The target is large ribosomal subunit protein bL9 from Salinispora arenicola, possibly a single domain of it.

Target sequence: MKIILTQEVSGLGAPGDIVEVKNGYGRNYLLPQGFAIAWTKGAEKQVTLIKRARSAREIRDLGHANEVKGQLEGLKVTLKARAGDGGRLFGSVTAAEIVAAVKAAGGPTLDRRRLELPSHIKSIGSYPVRIKLHPEVTAAFDLSVVQG

Starting minibinder sequence: SEEEIMERIIERIEEEFEIFDRKYEDYMERIGEVSEAEVQSIYKTFDKIIDLAEELFIRALKSGGAGEELKRVARRFDRVVEKFQEFKKELRAQ

This is the structural model for those sequences.
Amino acid sequence: MKIILTQEVSGLGAPGDIVEVKNGYGRNYLLPQGFAIAWTKGAEKQVTLIKRARSAREIRDLGHANEVKGQLEGLKVTLKARAGDGGRLFGSVTAAEIVAAVKAAGGPTLDRRRLELPSHIKSIGSYPVRIKLHPEVTAAFDLSVVQG
Amino acid sequence: SEEEIMERIIERIEEEFEIFDRKYEDYMERIGEVSEAEVQSIYKTFDKIIDLAEELFIRALKSGGAGEELKRVARRFDRVVEKFQEFKKELRAQ
């Protein structure tokens, strides 16, 4: 049977999606639970309205990612660490420390799980750091690790 | 009732449309002087409008539609989206 979703259903779709399902699944679960309505040609106008709202949300999300990218690319990020005589750190720099350094520099709050480091940072120096903010938006900034 | 809920959503989104339009007009006239707090303020209003519009349109789908009021809200919603995109474009040009 052909139905229109009225809420998110994992593995099936989002509000406004038109999907074909087995009759028992539609009649005994989706429709009674209020997760969908039966498809009609007259409902297509309302489906279009729901899709307009979803598209506006995607525009907002992409716009937000680009703003964060602009903030990061204009930022000088310095992280003070303890190092030995040869510039080797007593430990390595963690993603959590980088997130804290970005915030301390006046930057945005980042998700440390999205940081992409070239390797473990174990010495004083400048290192490129990347972060994936959105499937279409990746930002990069230089991290200066200095003797604190 | 469902009709009362939808009418309350319509009233609320129309209020947010007016708030958005006032911020848009003000900020566009002084685009180079808009603060970060003001940028966040109009973004928040836009987010509320999206949430209200989605809820309204889903409820209209479940109830079989809402005629001319729904069409009016949909047209204003489209204009708000266009203005928001123009605001972002002008803000980046600074």

All structures and changes in binding described here came from computation, not from measurement.

The first variant was I50V/F57H, both edits in the binder's second helix. Binder I50 had rested against target A56 and R57, and binder F57 against target L49 and I50. With the pair in place, the target was predicted to be engaged less well than by the parent, the best design up to that point. The valine kept only target R57, while the histidine hydrogen-bonded to target Q46 but let go of target I50. The new bond probably did not repay the lost hydrophobic contact, though neither edit can be blamed alone.

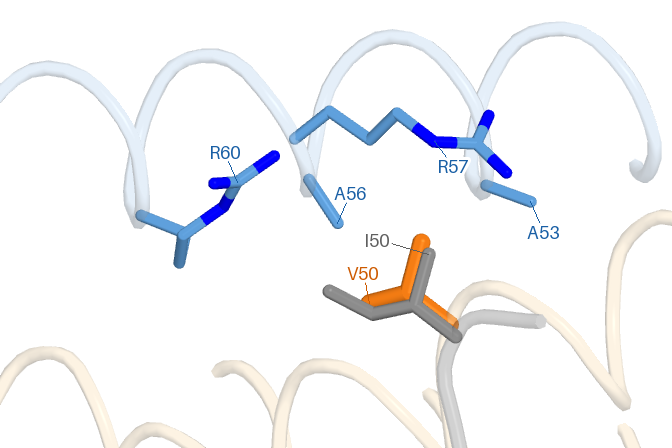
I50V beside target A53, A56, R57 and R60, with the old side chain in gray, the new one in orange and target residues in blue. Dashes in these pictures mark polar contacts in a single prediction; a bond that most other predictions lack is treated as absent in the text.

I58F enlarged a second-helix residue that had sat against target P15, in a loop, and target I50, in a helix. The predicted effect on binding was an impairment. The ring only grazed its neighbors, among them target T6, P15 and V47, and the pose shifted, breaking the salt bridge from binder E54 to target R57. The site apparently could not accommodate so large a side chain.

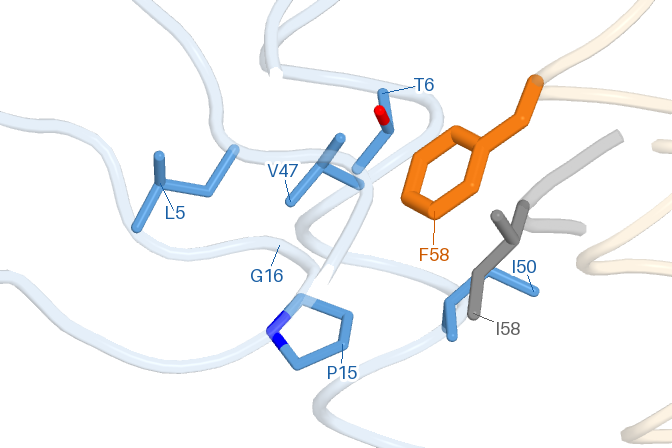
I58F with target L5, T6, P15, G16, V47 and I50.

F77W changed a residue in the binder's third helix that had lain across target R52, A53 and A56. The model estimated that it greatly diminished binding. Tryptophan touched the same residues, but binder F57 lost target I50 and binder L70 lost target L49. Alanines leave a shallow surface on a helix, and the larger ring may have propped the neighboring parts of the interface apart.

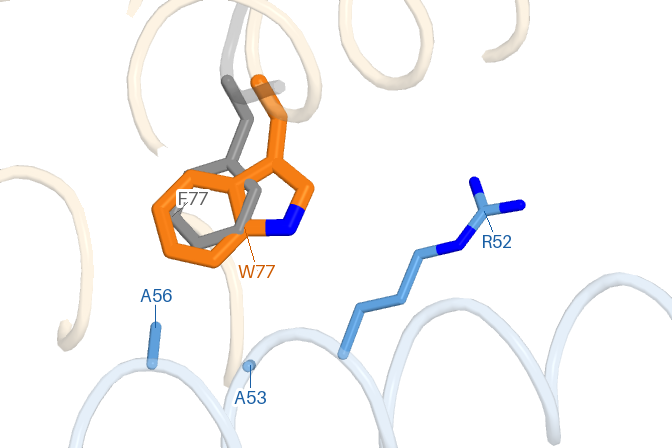
F77W with target R52, A53 and A56.

I58V shortened the binder isoleucine that touched target P15 and I50. The computed verdict on binding was steady, and the parent was retained. Valine held on to target I50 and exchanged P15 for T6. A compact, branched side chain seemed sufficient here.

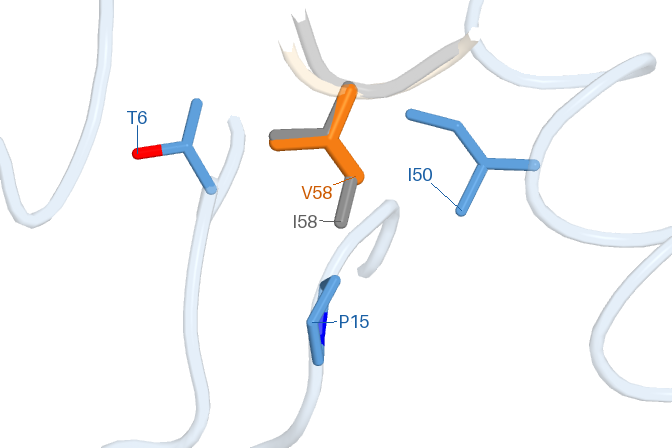
I58V with target T6, P15 and I50.

D47E/F57V altered binder D47, which had formed a salt bridge with target R60, and binder F57, the ring against target L49 and I50. The pair was predicted to hurt binding. The pose shifted, and the glutamate paired with target R57 instead, while coming near the like-charged target D111. The valine touched target Q46 and I50 but missed L49. Either the displaced charge or the smaller hydrophobic surface could have been responsible.

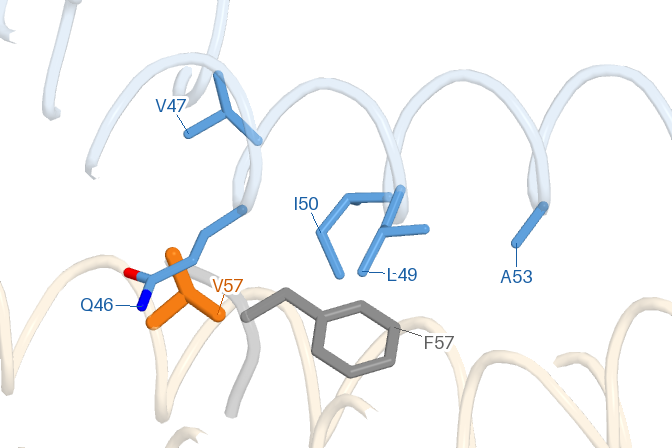
F57V with target Q46, V47, L49, I50 and A53.

E54G/F77A removed the salt bridge from binder E54 to target R57, along with the binder ring covering target R52, A53 and A56. According to the structural model, binding decreased sharply. The binder could not be placed reliably, so there were no new contacts to interpret. Losing the ring may have left a cavity, and glycine tends to destabilize a helix.

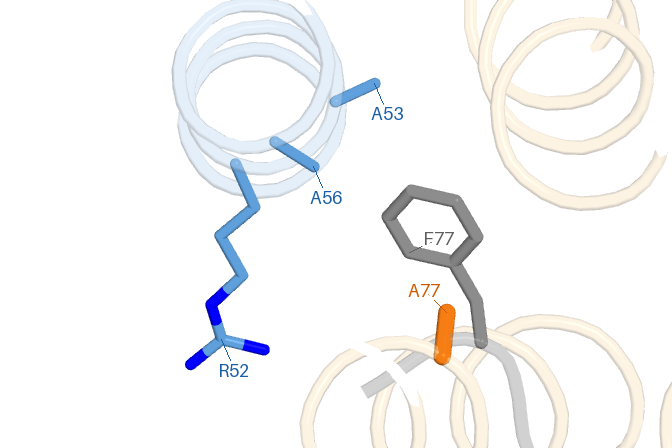
F77A with target R52, A53 and A56.

F57Y added a hydroxyl to the binder ring resting on target L49 and I50. With it in place, the target was predicted to be engaged about as well as by the parent, and the edit was not kept. Tyrosine preserved those contacts and also reached target A53. Unlike histidine or valine, it retained the six-membered ring, which was probably what this patch needed.

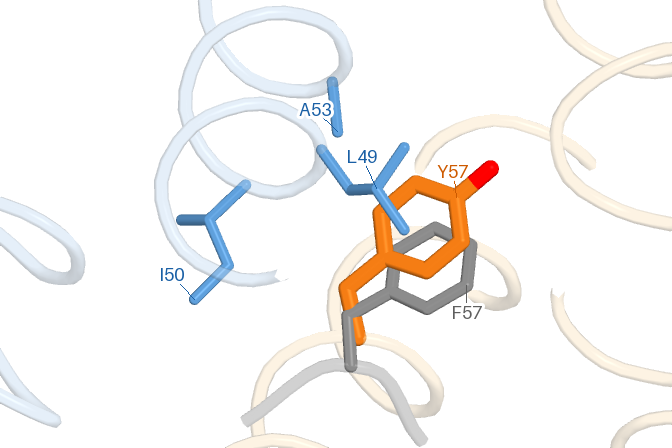
F57Y with target L49, I50 and A53.

E36Q/E54L replaced two acidic residues in the second helix. Binder E36 had only brushed target Q71, whereas binder E54 had paired with target R57. The predicted effect was an improvement, and this variant became the parent. The glutamine made no lasting contact, and the leucine settled against target A53. Covering that alanine may have been worth more than an exposed salt bridge, although removing the charge at binder position 36 could also have helped.

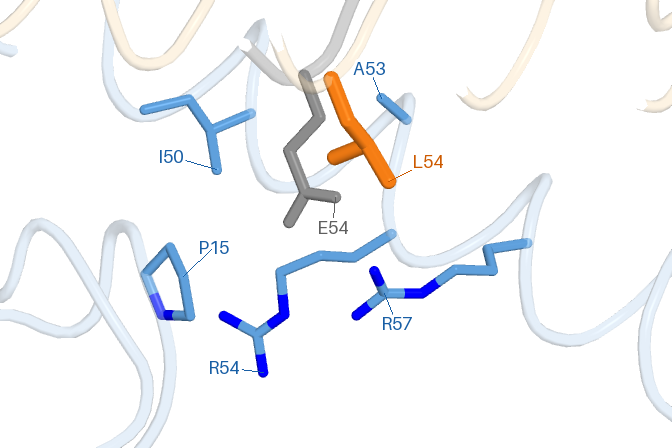
E54L with target P15, I50, A53, R54 and R57.

L91R changed a leucine near the end of the third helix that had no persistent contact with the target. The model estimated that it boosted binding, and the edit was carried forward. The arginine formed a salt bridge with target E67. Nearby, binder Q36 met target Q71, binder V39 met target E67, and binder Y43 met target R60. A long, positive side chain probably helped draw this end of the interface together.

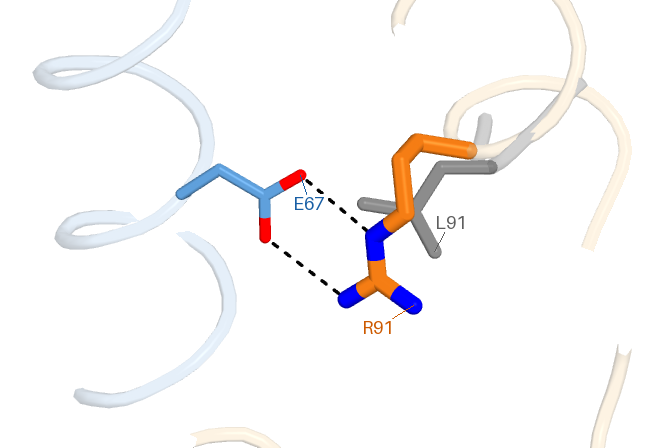
L91R and target E67, with the old binder superimposed on the new pose.

Y43F removed the hydroxyl from a second-helix tyrosine that touched target R60, G63, H64 and E67 and hydrogen-bonded to the backbone of G63. The computed verdict was essentially no change in binding, so the parent stayed. Phenylalanine gave up the hydrogen bond and target R60 but still covered G63, H64 and E67. The ring therefore seemed to matter more than its hydroxyl.

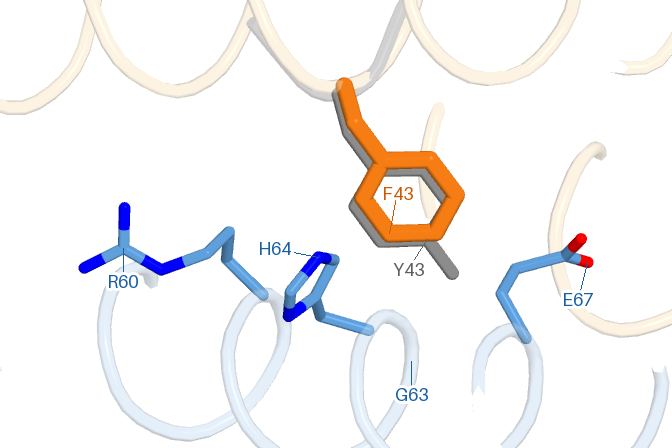
Y43F with target R60, G63, H64 and E67.

I50F/F57Y changed binder I50, then nestled among target A56, R57 and R60, and binder F57, against target L49, I50 and A53. The combination was predicted to hurt binding. The tyrosine kept its site, but the new phenylalanine touched only target A53 and R57, and binder L54 lost its hold on A53. Since F57Y had been neutral in an earlier parent, crowding by I50F was the likelier cause.

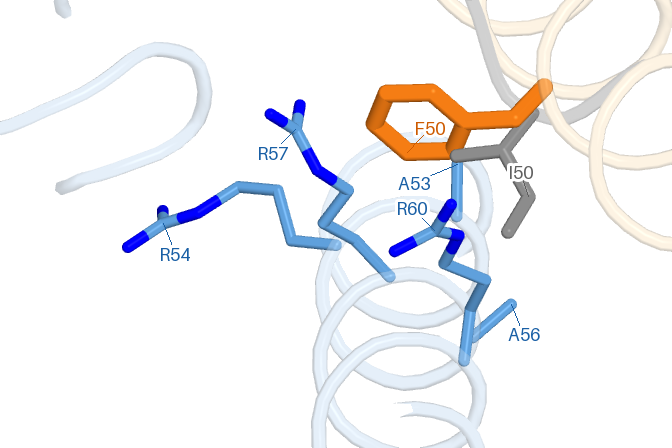
I50F with target A53, R54, A56, R57 and R60.

K88L replaced a third-helix lysine that lay against target I59 and G63 and hydrogen-bonded to the backbone of I59. According to the structural model, binding was about unaffected, and the edit was set aside. Leucine kept only target G63, while binder R91 lay more closely against target E67 and binder R92 reached target N66. The lysine's hydrogen bond was apparently dispensable, or was offset by these gains.

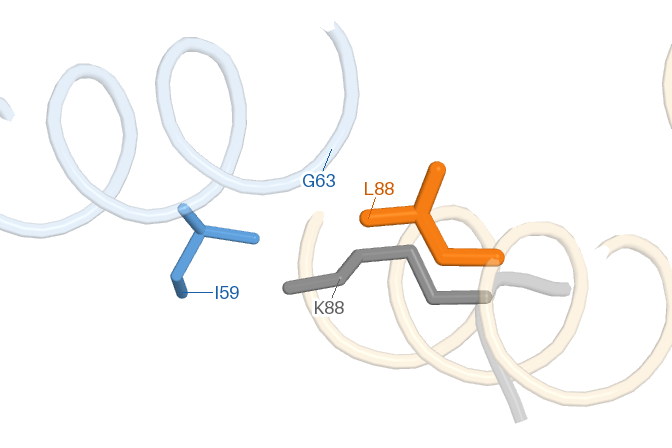
K88L with target I59 and G63.

D51E/F77I lengthened the binder aspartate paired with target R57 and replaced the binder ring on target A53 and A56. With both edits in place, the target was predicted to be engaged far less well than by the parent. The glutamate maintained the salt bridge, but the isoleucine made no stable contact. That pointed to F77I, whose short, branched side chain probably could not span the alanines, although the edit was not tested alone.

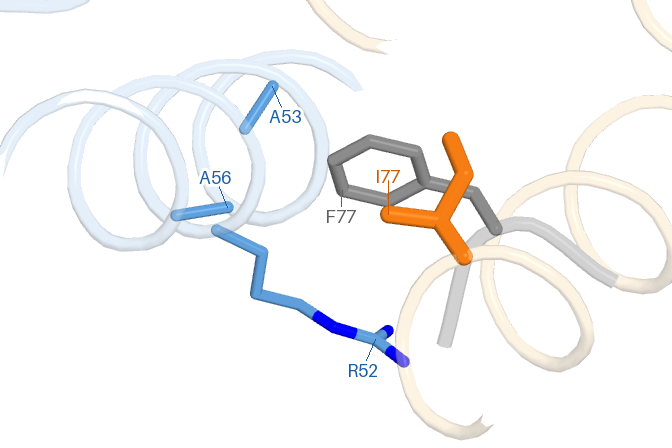
F77I with target R52, A53 and A56.

D51N/Q85V neutralized the same binder aspartate at target R57 and replaced a third-helix glutamine that leaned on target I59. The predicted effect was an improvement, and the variant became the new parent. Asparagine held target R57 through a hydrogen bond, valine stayed against target I59, and binder Q36 gained a hydrogen bond to target Q71. Valine may have been the better hydrophobic partner for an isoleucine, but the credit could not be divided. Binder D47 also lost a salt bridge to target R57, so that arginine seemed not to require a charged partner.

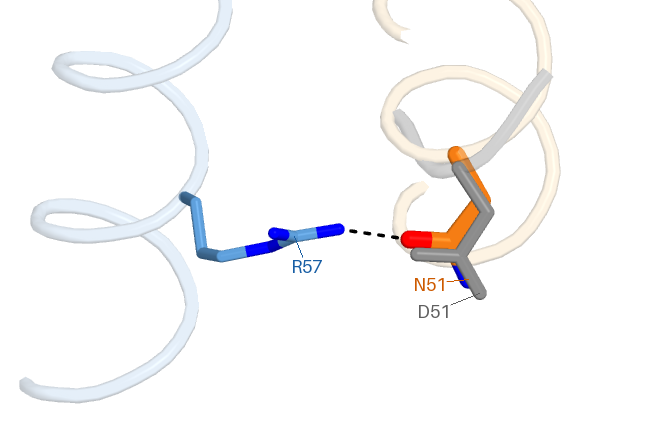
D51N with target R57.

Y43D/L54Y changed the binder tyrosine spread over target R60, G63, H64 and E67, and the binder leucine on target A53. The model estimated that the pair diminished binding. The aspartate retained only target R60 and sat close to the negative target E67, while binder Q36 and V39 lost their contacts. The new tyrosine reached target P15, A53, R54 and R57. Charge repulsion and loss of the ring at binder position 43 offered a plausible explanation, though L54Y may have contributed despite its wider reach.

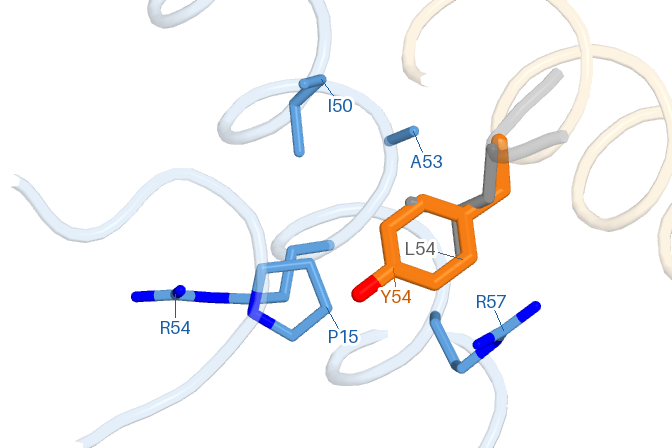
L54Y with target P15, I50, A53, R54 and R57.

Y43R/D78Q replaced that same binder tyrosine, along with a third-helix aspartate that formed a salt bridge with target R52. The computed verdict was that binding worsened. The arginine paired with target E67 but abandoned target R60, G63 and H64, and the glutamine scarcely reached target R52. Binder Q36 and V39 again came away from the target. A complementary charge probably could not substitute for the ring's broad coverage, though the broken bridge to target R52 was another possible cost.

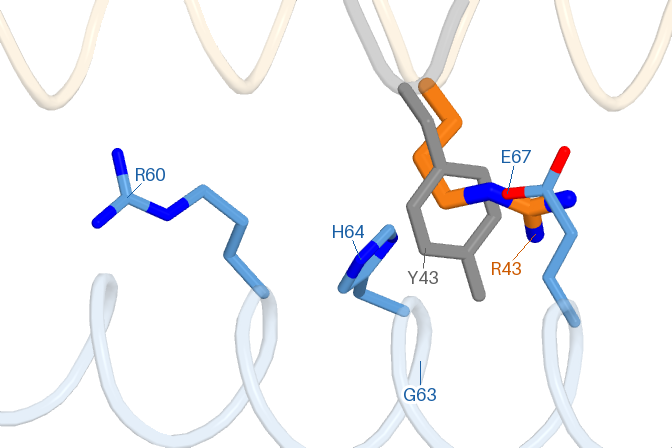
Y43R with target R60, G63, H64 and E67.

K62Q/F77L changed a second-helix lysine touching target T6 and the binder phenylalanine over target A53 and A56. The pair was predicted to hurt binding. Glutamine kept target T6, whereas leucine reached only target A53, and binder L70 lost target L49. F77L was thus the likelier cause. Taken with the other variants at this position, it suggested that the site favored phenylalanine's particular size and flat shape over hydrophobicity alone.

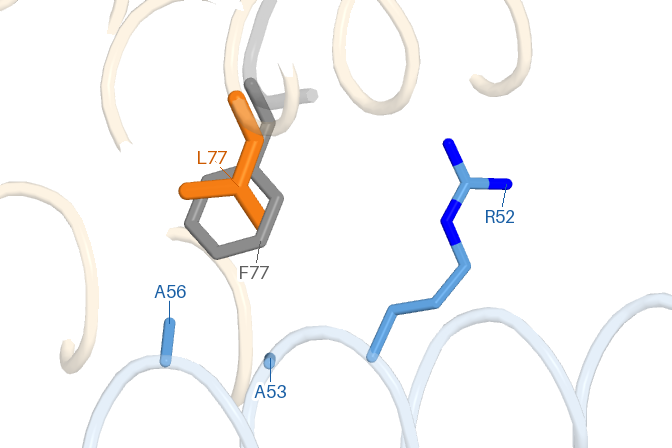
F77L with target R52, A53 and A56.

Y43H/F84W exchanged two binder rings, the tyrosine over target R60, G63, H64 and E67 and a third-helix phenylalanine against target I59 and R60. According to the structural model, binding decreased. Histidine made only glancing contact with target E67, tryptophan kept target I59 but lost R60, and binder V85 was parted from target I59. The first ring may have been too small and polar and the second too bulky, but their effects were not separated.

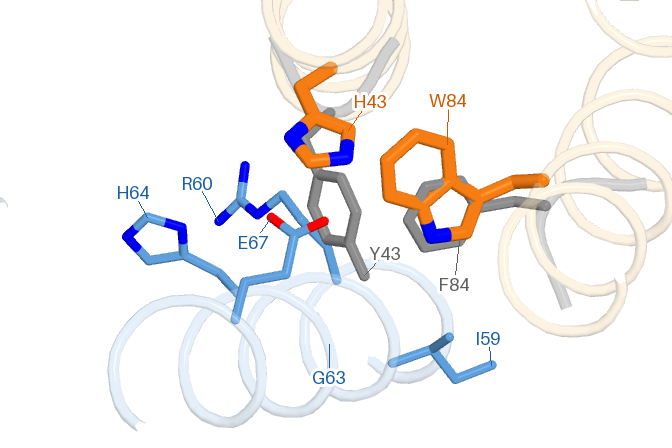
Y43H/F84W with target I59, R60, G63, H64 and E67.

The best design overall was the parent established by D51N/Q85V, which carried E36Q/D51N/E54L/Q85V/L91R relative to the start. It was predicted to bind far better than the starting design, with a confidently modelled interface.

Final sequence: SEEEIMERIIERIEEEFEIFDRKYEDYMERIGEVSQAEVQSIYKTFDKIINLALELFIRALKSGGAGEELKRVARRFDRVVEKFVEFKKERRAQ

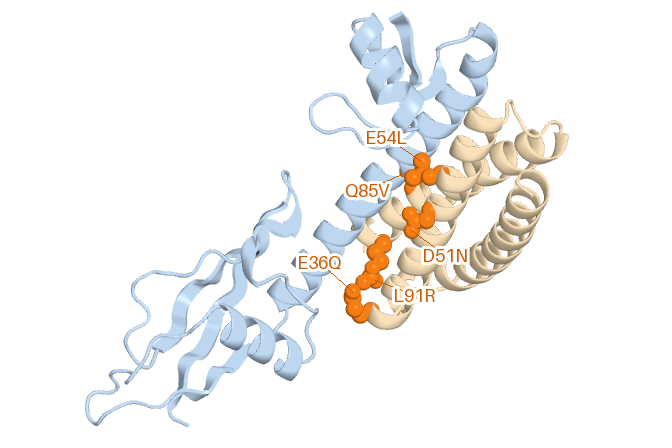
The whole final complex, with the target in pale blue, the binder in pale orange and the side chains that differ from the start as orange spheres.

Taken together, the predictions favored closely fitted hydrophobic side chains along the target's helical surface from L49 to E67. The clearest preference was for binder F77 over target A53 and A56, since every variant with a larger or smaller residue there fared worse. Phenylalanine or tyrosine suited binder position 57, against target L49 and I50, and position 43, over target G63, H64 and E67. Aliphatic residues suited the positions nearby, with isoleucine at binder position 50 and isoleucine or valine at 58. Leucine at 54 and valine at 85 appeared in favored variants, though each arrived with another edit. Binder L61, against target I4, I37 and I50, and binder F46, against target R60, also belonged to the interface but were never varied.

Among polar contacts, the predictions most clearly favored arginine at binder position 91, opposite target E67. A neutral hydrogen-bonding partner sufficed for target R57, and the bridge from binder D78 to target R52 was retained. They argued against extra bulk at binder positions 50, 58 and 77, and possibly 84, and against trading the six-membered rings at 43 and 57 for smaller or charged side chains, even when the trade offered a new hydrogen bond or salt bridge.